Engineer: What surface of the target does the binder cover?

Analyst: A patch of strands and adjoining loops on a bacterial PUA domain-containing protein, where charged side chains mix with small hydrophobic ones. The structures are computed, and every verdict on binding is a prediction from the modelled interface, not a measurement.

Engineer: Here is the target: MPKKGLAARERWIAFGTKPKGRISVDDGAKEALLNGKSLLSVGITVLEGNFETGDIVSVIDRESSEFARGKAGLSSKQLDKVKGSRYDKEIIHRDNIVIL

And here is the starting nanobody, numbered sequentially along its chain: QVQLVESGGGLVQAGDSLRLSCAASGRTSSLNSMAWFRQAPGKEREFVAAISLEFETTYYADSVRGRFTISKDNAKNTVNLRMNSLKSEDTAIYYCAARERPLPLYYRDPSRYDYWGQGTQVTVSS

Predicted structure:
């Protein structure tokens, strides 16, 4: 099964646990994620939920459609301080993003 | 398939508090978010507050931040708006609204909400 769709780790991120939060992103960030890039703070518009580093979060587009999930690299508190601004670290590393 | 009914409005003095409630009935499990909007005579409907029902994350208009609190009561299937330090400028009909999808970037836009209540009048005299 892993070779045709998702590896076991990616299936765990996508389906193995309930997301603890939800991150809304702009069109530029969506395009970057679809092109295999990490999620950066500047592309984040709205946060929902309370989560810690390592928790799974849902990623939604401007139309509220979930298109990805990932392991958060920051807590929701940390992210709330930097969202929409430049920040030197990725919010979700590309290796921890699953496109749905 | 969802009905929303507001209650708790009334006439109060500036500086007073009020608590509005919005009771949802019908297919309420389909709802993802709820909000309060208000409309004063001669003005456009404006956003007041919203809550994500799944995560209980809250959003406020700048004009009410620090004074109003939106919360939900899962046991009663209601969303409440506690309004403190009321001003004459808060006089309006307050509408409850609900949406089946998660809150979008434009959660302040009334056109993004699927269901509406009939409204409850809040009047703040000086």
């Amino acid at each position: 099964m892993p070779k045709k769709g998702l590896a076991a780790r990616e299936r765990w991120i996508a389906f193995g646990t309930k997301p603890k939060g939800r991150i809304s992103v702009d069109d530029g960030a969506k395009e970057a994620l679809l092109n295999g890039k990490s999620l950066l703070s500047v592309g984040i518009t709205v946060l929902e939920g309370n989560f810690e580093t390592g928790d799974i979060v849902s990623v939604i587009d401007r139309e509220s459609s979930e298109f990805a999930r990932g392991k958060a690299g920051l807590s929701s508190k940390q992210l709330d301080k930097v969202k929409g601004s430049r920040y030197d670290k990725e919010i979700i590393h590309r290796d921890n993003i699953v496109i749905l | 398939q969802v009905q929303l009914v507001e209650s708790g409005g009334g006439l109060v003095q500036a500086g007073d508090s009020l608590r509005l409630s919005c009771a949802a009935s019908g297919r309420t499990s389909s709802l993802n978010s709820m909000a309060w909007f208000r409309q004063a005579p001669g003005k456009e409907r404006e956003f007041v507050a919203a809550i994500s029902l799944e995560f209980e994350t809250t959003y406020y208009a700048d004009s009410v931040r620090g004074r109003f609190t939106i919360s939900k009561d899962n046991a009663k299937n209601t969303v409440n708006l506690r309004m403190n330090s009321l001003k004459s400028e808060d006089t309006a009909i307050y509408y409850c609204a609900a949406r089946e999808r998660p809150l979008p970037l434009y959660y302040r836009d009334p056109s993004r909400y699927d269901y509406w209540g009939q409204g409850t009048q809040v009047t703040v005299s000086s």

How do they meet?

Analyst: The binder's CDR2 lies against the target's Lys20 to Arg22 and Val46 to Gly49. CDR3 reaches Arg22, Thr45 and the loop from Arg62 to Ser65, while CDR1 adds a hydrogen bond to Arg22.

Engineer: The first round makes E54D, Y59W and Y107F in the binder. What happens?

Analyst: The predicted effect is positive, and all three carry forward. In CDR2, Asp54 keeps the salt bridge to the target's Arg22, though it sits near the like charge of Glu48. Trp59 rests against Glu48, whereas tyrosine touched Val46 and hydrogen-bonded to Leu47's backbone. Position 107 in CDR3 makes no steady contact either way. This round cannot divide the credit.

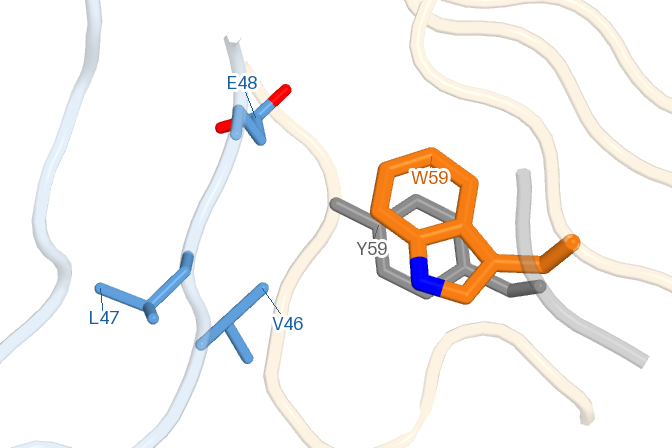
Y59W beside the target's Val46, Leu47 and Glu48, with the old side chain gray, the new one orange and target residues blue. The close-ups each come from a single predicted structure, whose polar contacts are dashed; some don't hold up in repeat predictions, and the text doesn't count them.

Engineer: What about F55V, P104Y and L105N together?

Analyst: The predicted effect is strongly negative, with no reliable pose. The binder's Phe55 had covered the target's Lys20, Gly21, Arg22, Glu48 and Gly49, which valine is probably too small to span. But Pro104 grazed the target's Val46 and Leu105 leaned on it, so the blame could be shared.

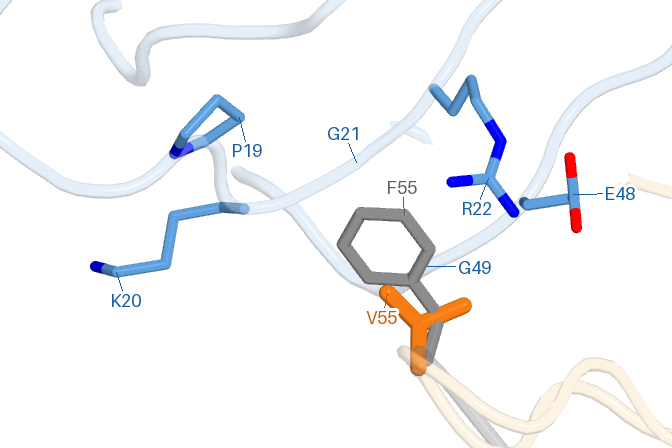
F55V overlaid on the earlier pose, near target residues Pro19 to Arg22, Glu48 and Gly49.

Engineer: And T57D, in CDR2?

Analyst: It has a large negative predicted effect, and the binder finds no convincing placement. Thr57 sat against the target's Glu48 and hydrogen-bonded to Gly49's backbone. Aspartate would put one negative charge beside another, a likely source of repulsion.

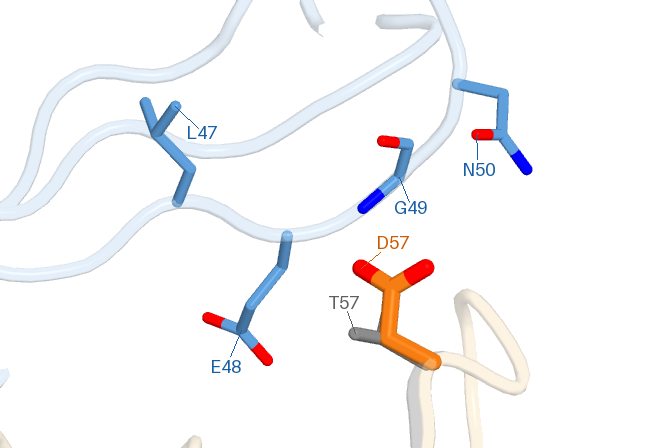
T57D overlaid on the earlier pose, beside target residues Leu47 to Asn50.

Engineer: How do R101S, P102F and L105I fare in CDR3?

Analyst: Their predicted effect is sharply negative, leaving no trustworthy pose. Arg101 had hydrogen-bonded to the backbone of the target's Glu63 and touched Ser64. Pro102 nestled against Arg22, Ile60 and Ser64, with a backbone hydrogen bond to that serine, and Leu105 met Val46. Lost reach at 101 or added bulk at 102 could be responsible, but neither is isolated.

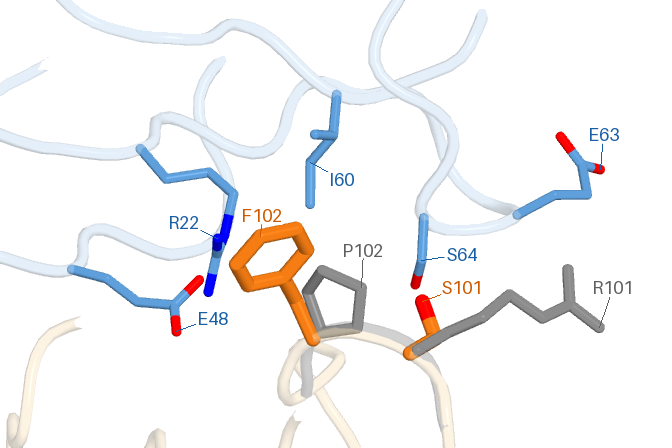
P102F and R101S overlaid on the earlier pose, with the target's Arg22, Glu48, Ile60, Glu63 and Ser64.

Engineer: What does T57Y do?

Analyst: The predicted effect is heavily negative, and the pose becomes uncertain. Tyrosine is uncharged, so here I suspect size: its ring may not fit where threonine met the target's Glu48 and Gly49.

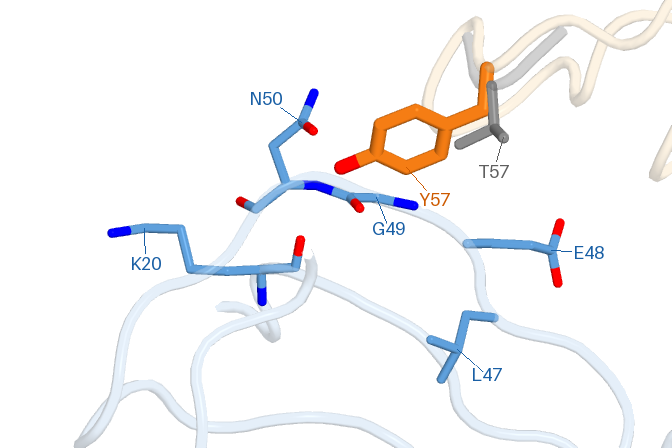
T57Y overlaid on the earlier pose, near the target's Lys20 and Leu47 to Asn50.

Engineer: And L105K?

Analyst: Its predicted effect is positive, so it joins the best design so far. The contact shifts from the target's Val46 to Thr45, and the binder's Ser52 gains packing against Glu48. Lysine may suit this spot because its carbon chain can pack while its charged tip stays in water. It forms no salt bridge.

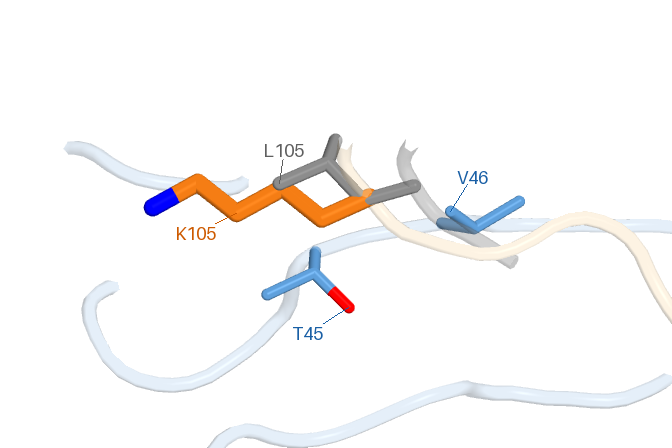
L105K beside the target's Thr45 and Val46.

Engineer: What comes of S52G, F55K and P102L?

Analyst: A large negative predicted effect, without a dependable pose. Glycine removes the hydroxyl with which Ser52 bonded to the target's Glu48. Lysine replaces the ring at 55 with a positive charge near Lys20 and Arg22, and leucine replaces the compact proline against Ile60. Any of them could contribute.

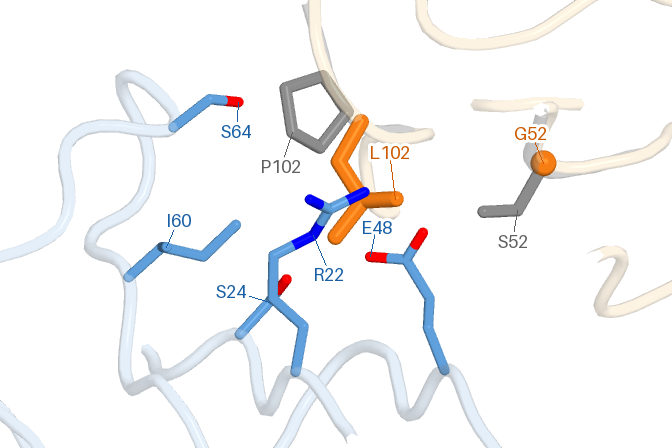
P102L and S52G overlaid on the earlier pose, with the target's Arg22, Ser24, Glu48, Ile60 and Ser64.

Engineer: Suppose W59Y restores the original tyrosine?

Analyst: The predicted effect is negative, so tryptophan stays. By now it touches both Val46 and Glu48 on the target. Tyrosine trades that for a hydrogen bond to Leu47's backbone, and the binder's Pro102 loses its bond to Ser64. Broad packing appears to be worth more here than that one polar contact.

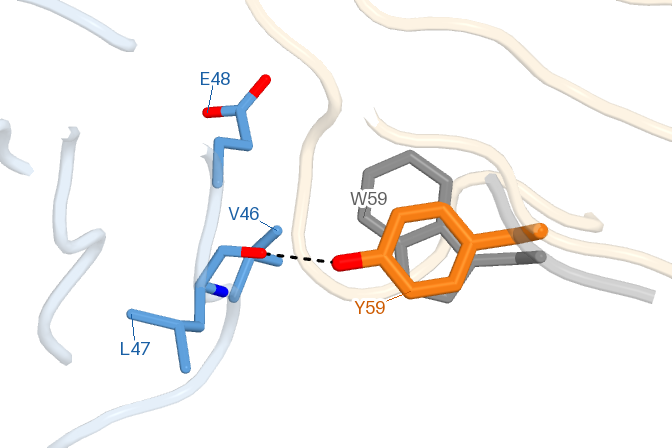
W59Y beside the target's Val46, Leu47 and Glu48.

Engineer: What about D54Y?

Analyst: The predicted effect is neutral, and Asp54 is kept. Tyrosine gives up the salt bridge to the target's Arg22 and only brushes Lys18, so the bridge seems dispensable, at least with this replacement.

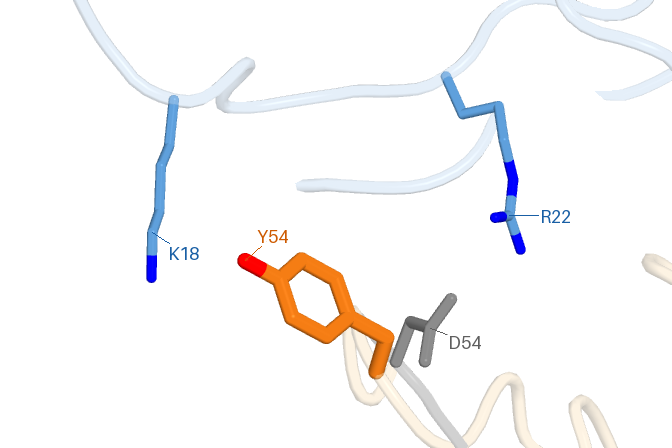
D54Y with the target's Lys18 and Arg22.

Engineer: And F55D?

Analyst: Strongly negative in predicted effect, with no settled pose. Aspartate might seem a match for the target's Lys20 and Arg22, but Glu48 is also close. It probably cannot replace a flat ring lying over Gly21 and Gly49, whose lack of side chains leaves backbone exposed for packing.

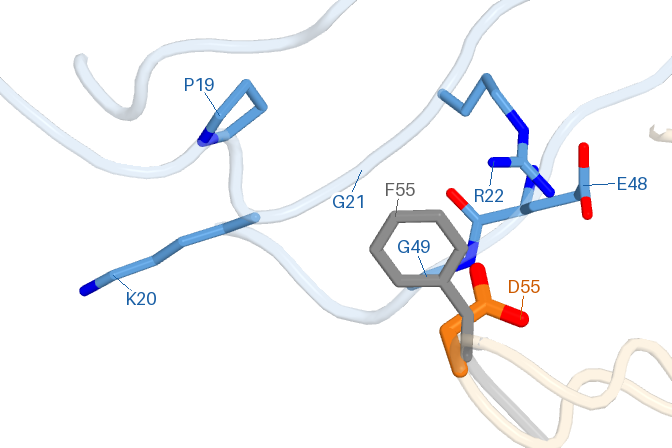
F55D overlaid on the earlier pose, near target residues Pro19 to Arg22, Glu48 and Gly49.

Engineer: How does L103A in CDR3 turn out?

Analyst: The predicted effect is large and negative. Leucine only grazed the target's Ser24 and Val46, alanine still grazes Val46, and the binder's Ser52 loses its packing on Glu48. Those small changes don't explain the drop. Leucine may help hold the loop's shape.

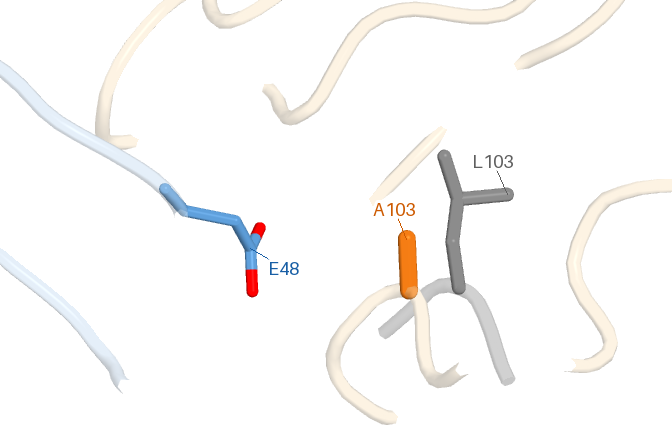
L103A with the target's Glu48.

Engineer: What happens with T57N?

Analyst: The predicted effect is neutral, and threonine remains. Asparagine keeps both the packing on the target's Glu48 and the bond to Gly49's backbone. It is about the size of aspartate, which supports charge as the problem with T57D.

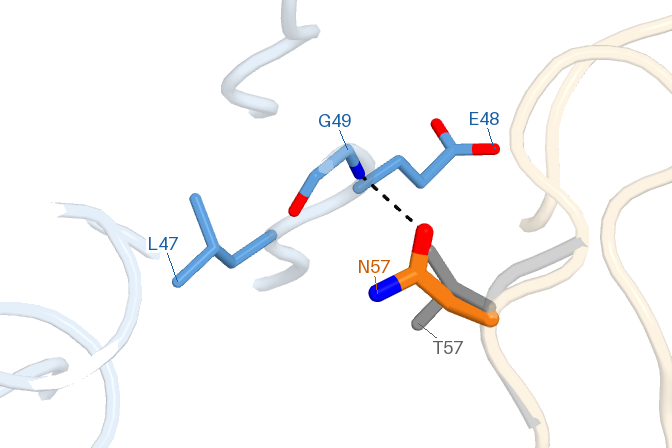
T57N beside the target's Leu47, Glu48 and Gly49.

Engineer: And F55M?

Analyst: Here the predicted effect is steeply negative, and no credible pose emerges. Methionine is hydrophobic but flexible, so the target's surface around Gly21 and Gly49 seems to need the flat, rigid ring as well.

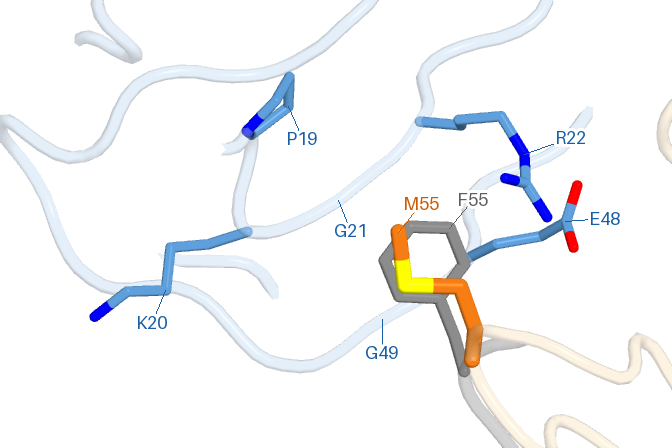
F55M near target residues Pro19 to Arg22, Glu48 and Gly49.

Engineer: What does D54F give?

Analyst: A negative predicted effect. The salt bridge to the target's Arg22 disappears, and phenylalanine finds no lasting contact. Tyrosine lost the same bridge at no clear cost, so this probably exposed position may simply prefer some polarity.

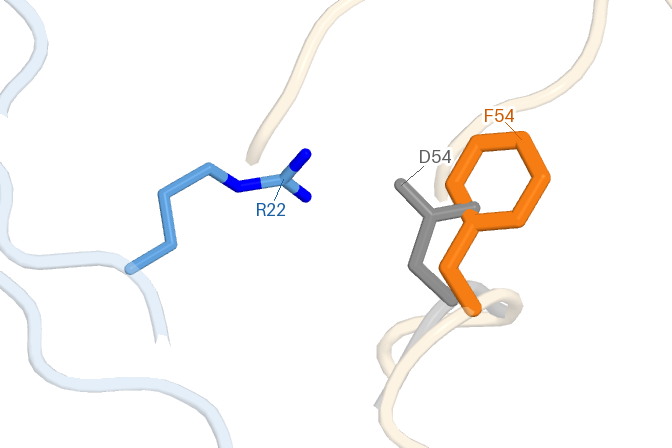
D54F with the target's Arg22.

Engineer: And P102S?

Analyst: The predicted effect is strongly negative, with no reliable placement. Serine could in principle keep the backbone bond to the target's Ser64. What it lacks is proline's ring, which pressed against Arg22, Ile60 and Ser64 and presumably stiffened CDR3.

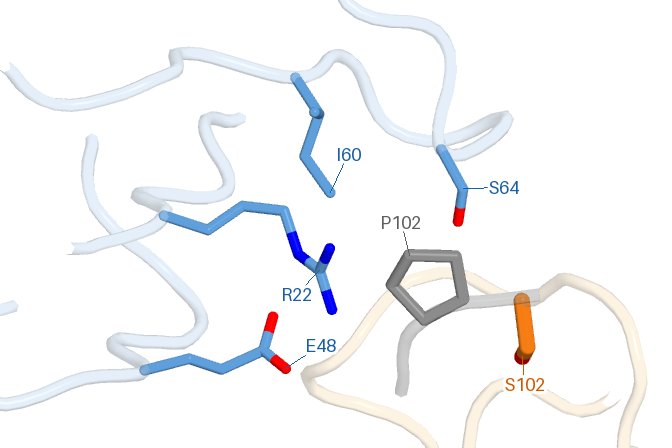
P102S overlaid on the earlier pose, with the target's Arg22, Glu48, Ile60 and Ser64.

Engineer: What about P104V?

Analyst: This edit has a positive predicted effect and enters the best design so far. Proline only skimmed the target's Val46, whereas valine rests against Arg62 and Ser64. The binder's Arg101 gains a hydrogen bond to Ser65, although Ser52 loses its packing on Glu48. Removing this proline may let CDR3 settle closer to the target's loop.

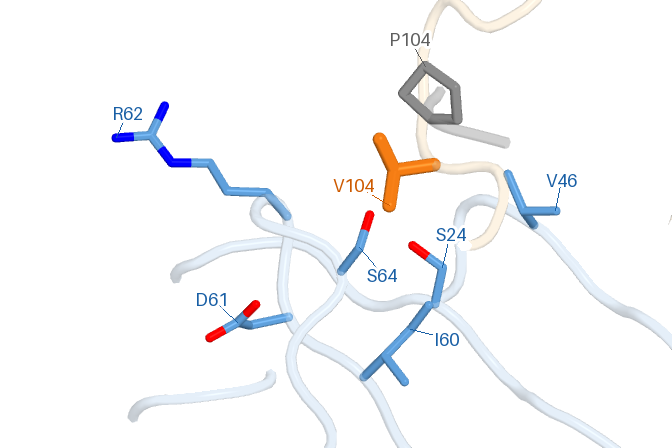
P104V among the target's Ser24, Val46, Ile60 to Arg62 and Ser64.

Engineer: And P102I?

Analyst: The predicted effect is severely negative, again without a dependable pose. Isoleucine offers hydrophobic surface to the target's Ile60, yet does not stand in for proline. With a small polar and a larger nonpolar replacement both disfavored, the ring's shape and backbone restraint probably matter.

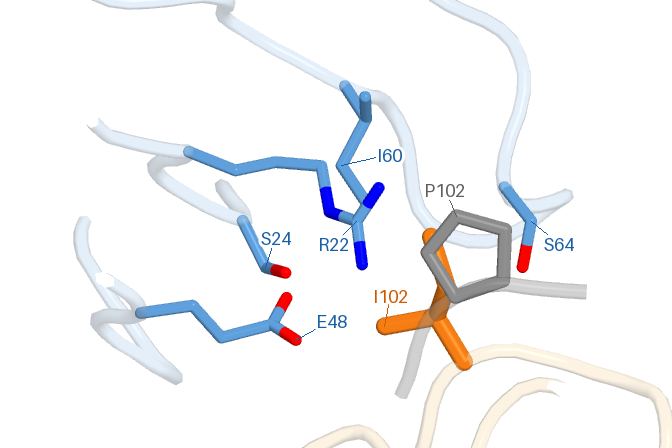
P102I overlaid on the earlier pose, with the target's Arg22, Ser24, Glu48, Ile60 and Ser64.

Engineer: Which design is best overall?

Analyst: The one carrying E54D, Y59W, P104V, L105K and Y107F. Its predicted binding is far better than the start's, though confidence in the modelled interface is only moderate. Its Phe107 now touches the target's Val46.

The sequence is: QVQLVESGGGLVQAGDSLRLSCAASGRTSSLNSMAWFRQAPGKEREFVAAISLDFETTWYADSVRGRFTISKDNAKNTVNLRMNSLKSEDTAIYYCAARERPLVKYFRDPSRYDYWGQGTQVTVSS

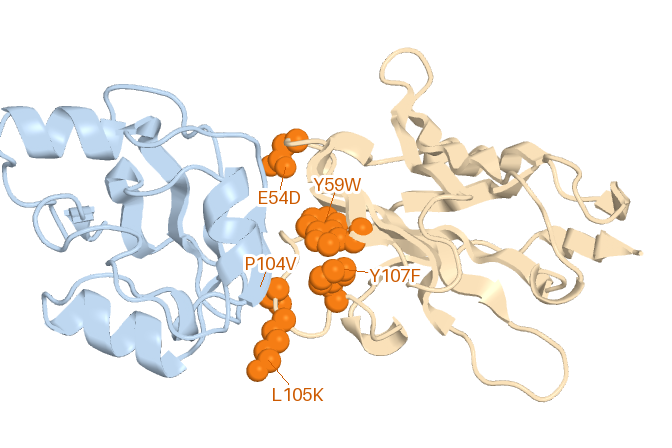
The final complex, with the target pale blue, the binder pale orange and side chains that differ from the start as orange spheres.

Engineer: So what does this target want from a binder?

Analyst: The predictions favor two anchors: Phe55 over the target's Gly21 and Gly49, and Pro102 against Arg22, Ile60 and Ser64. Around the target's Glu48, they favor a small, uncharged polar side chain at 57 and tryptophan at 59, while position 54 accepts aspartate or tyrosine. In CDR3, they favor leucine at 103, valine at 104 and lysine at 105. Ser52, Arg99 and Arg101 supply hydrogen bonds, though none is tested alone. The predictions argue against replacing either anchor, putting negative charge or a bulky ring at 57, using phenylalanine at 54, or trimming Leu103 just because it makes little contact.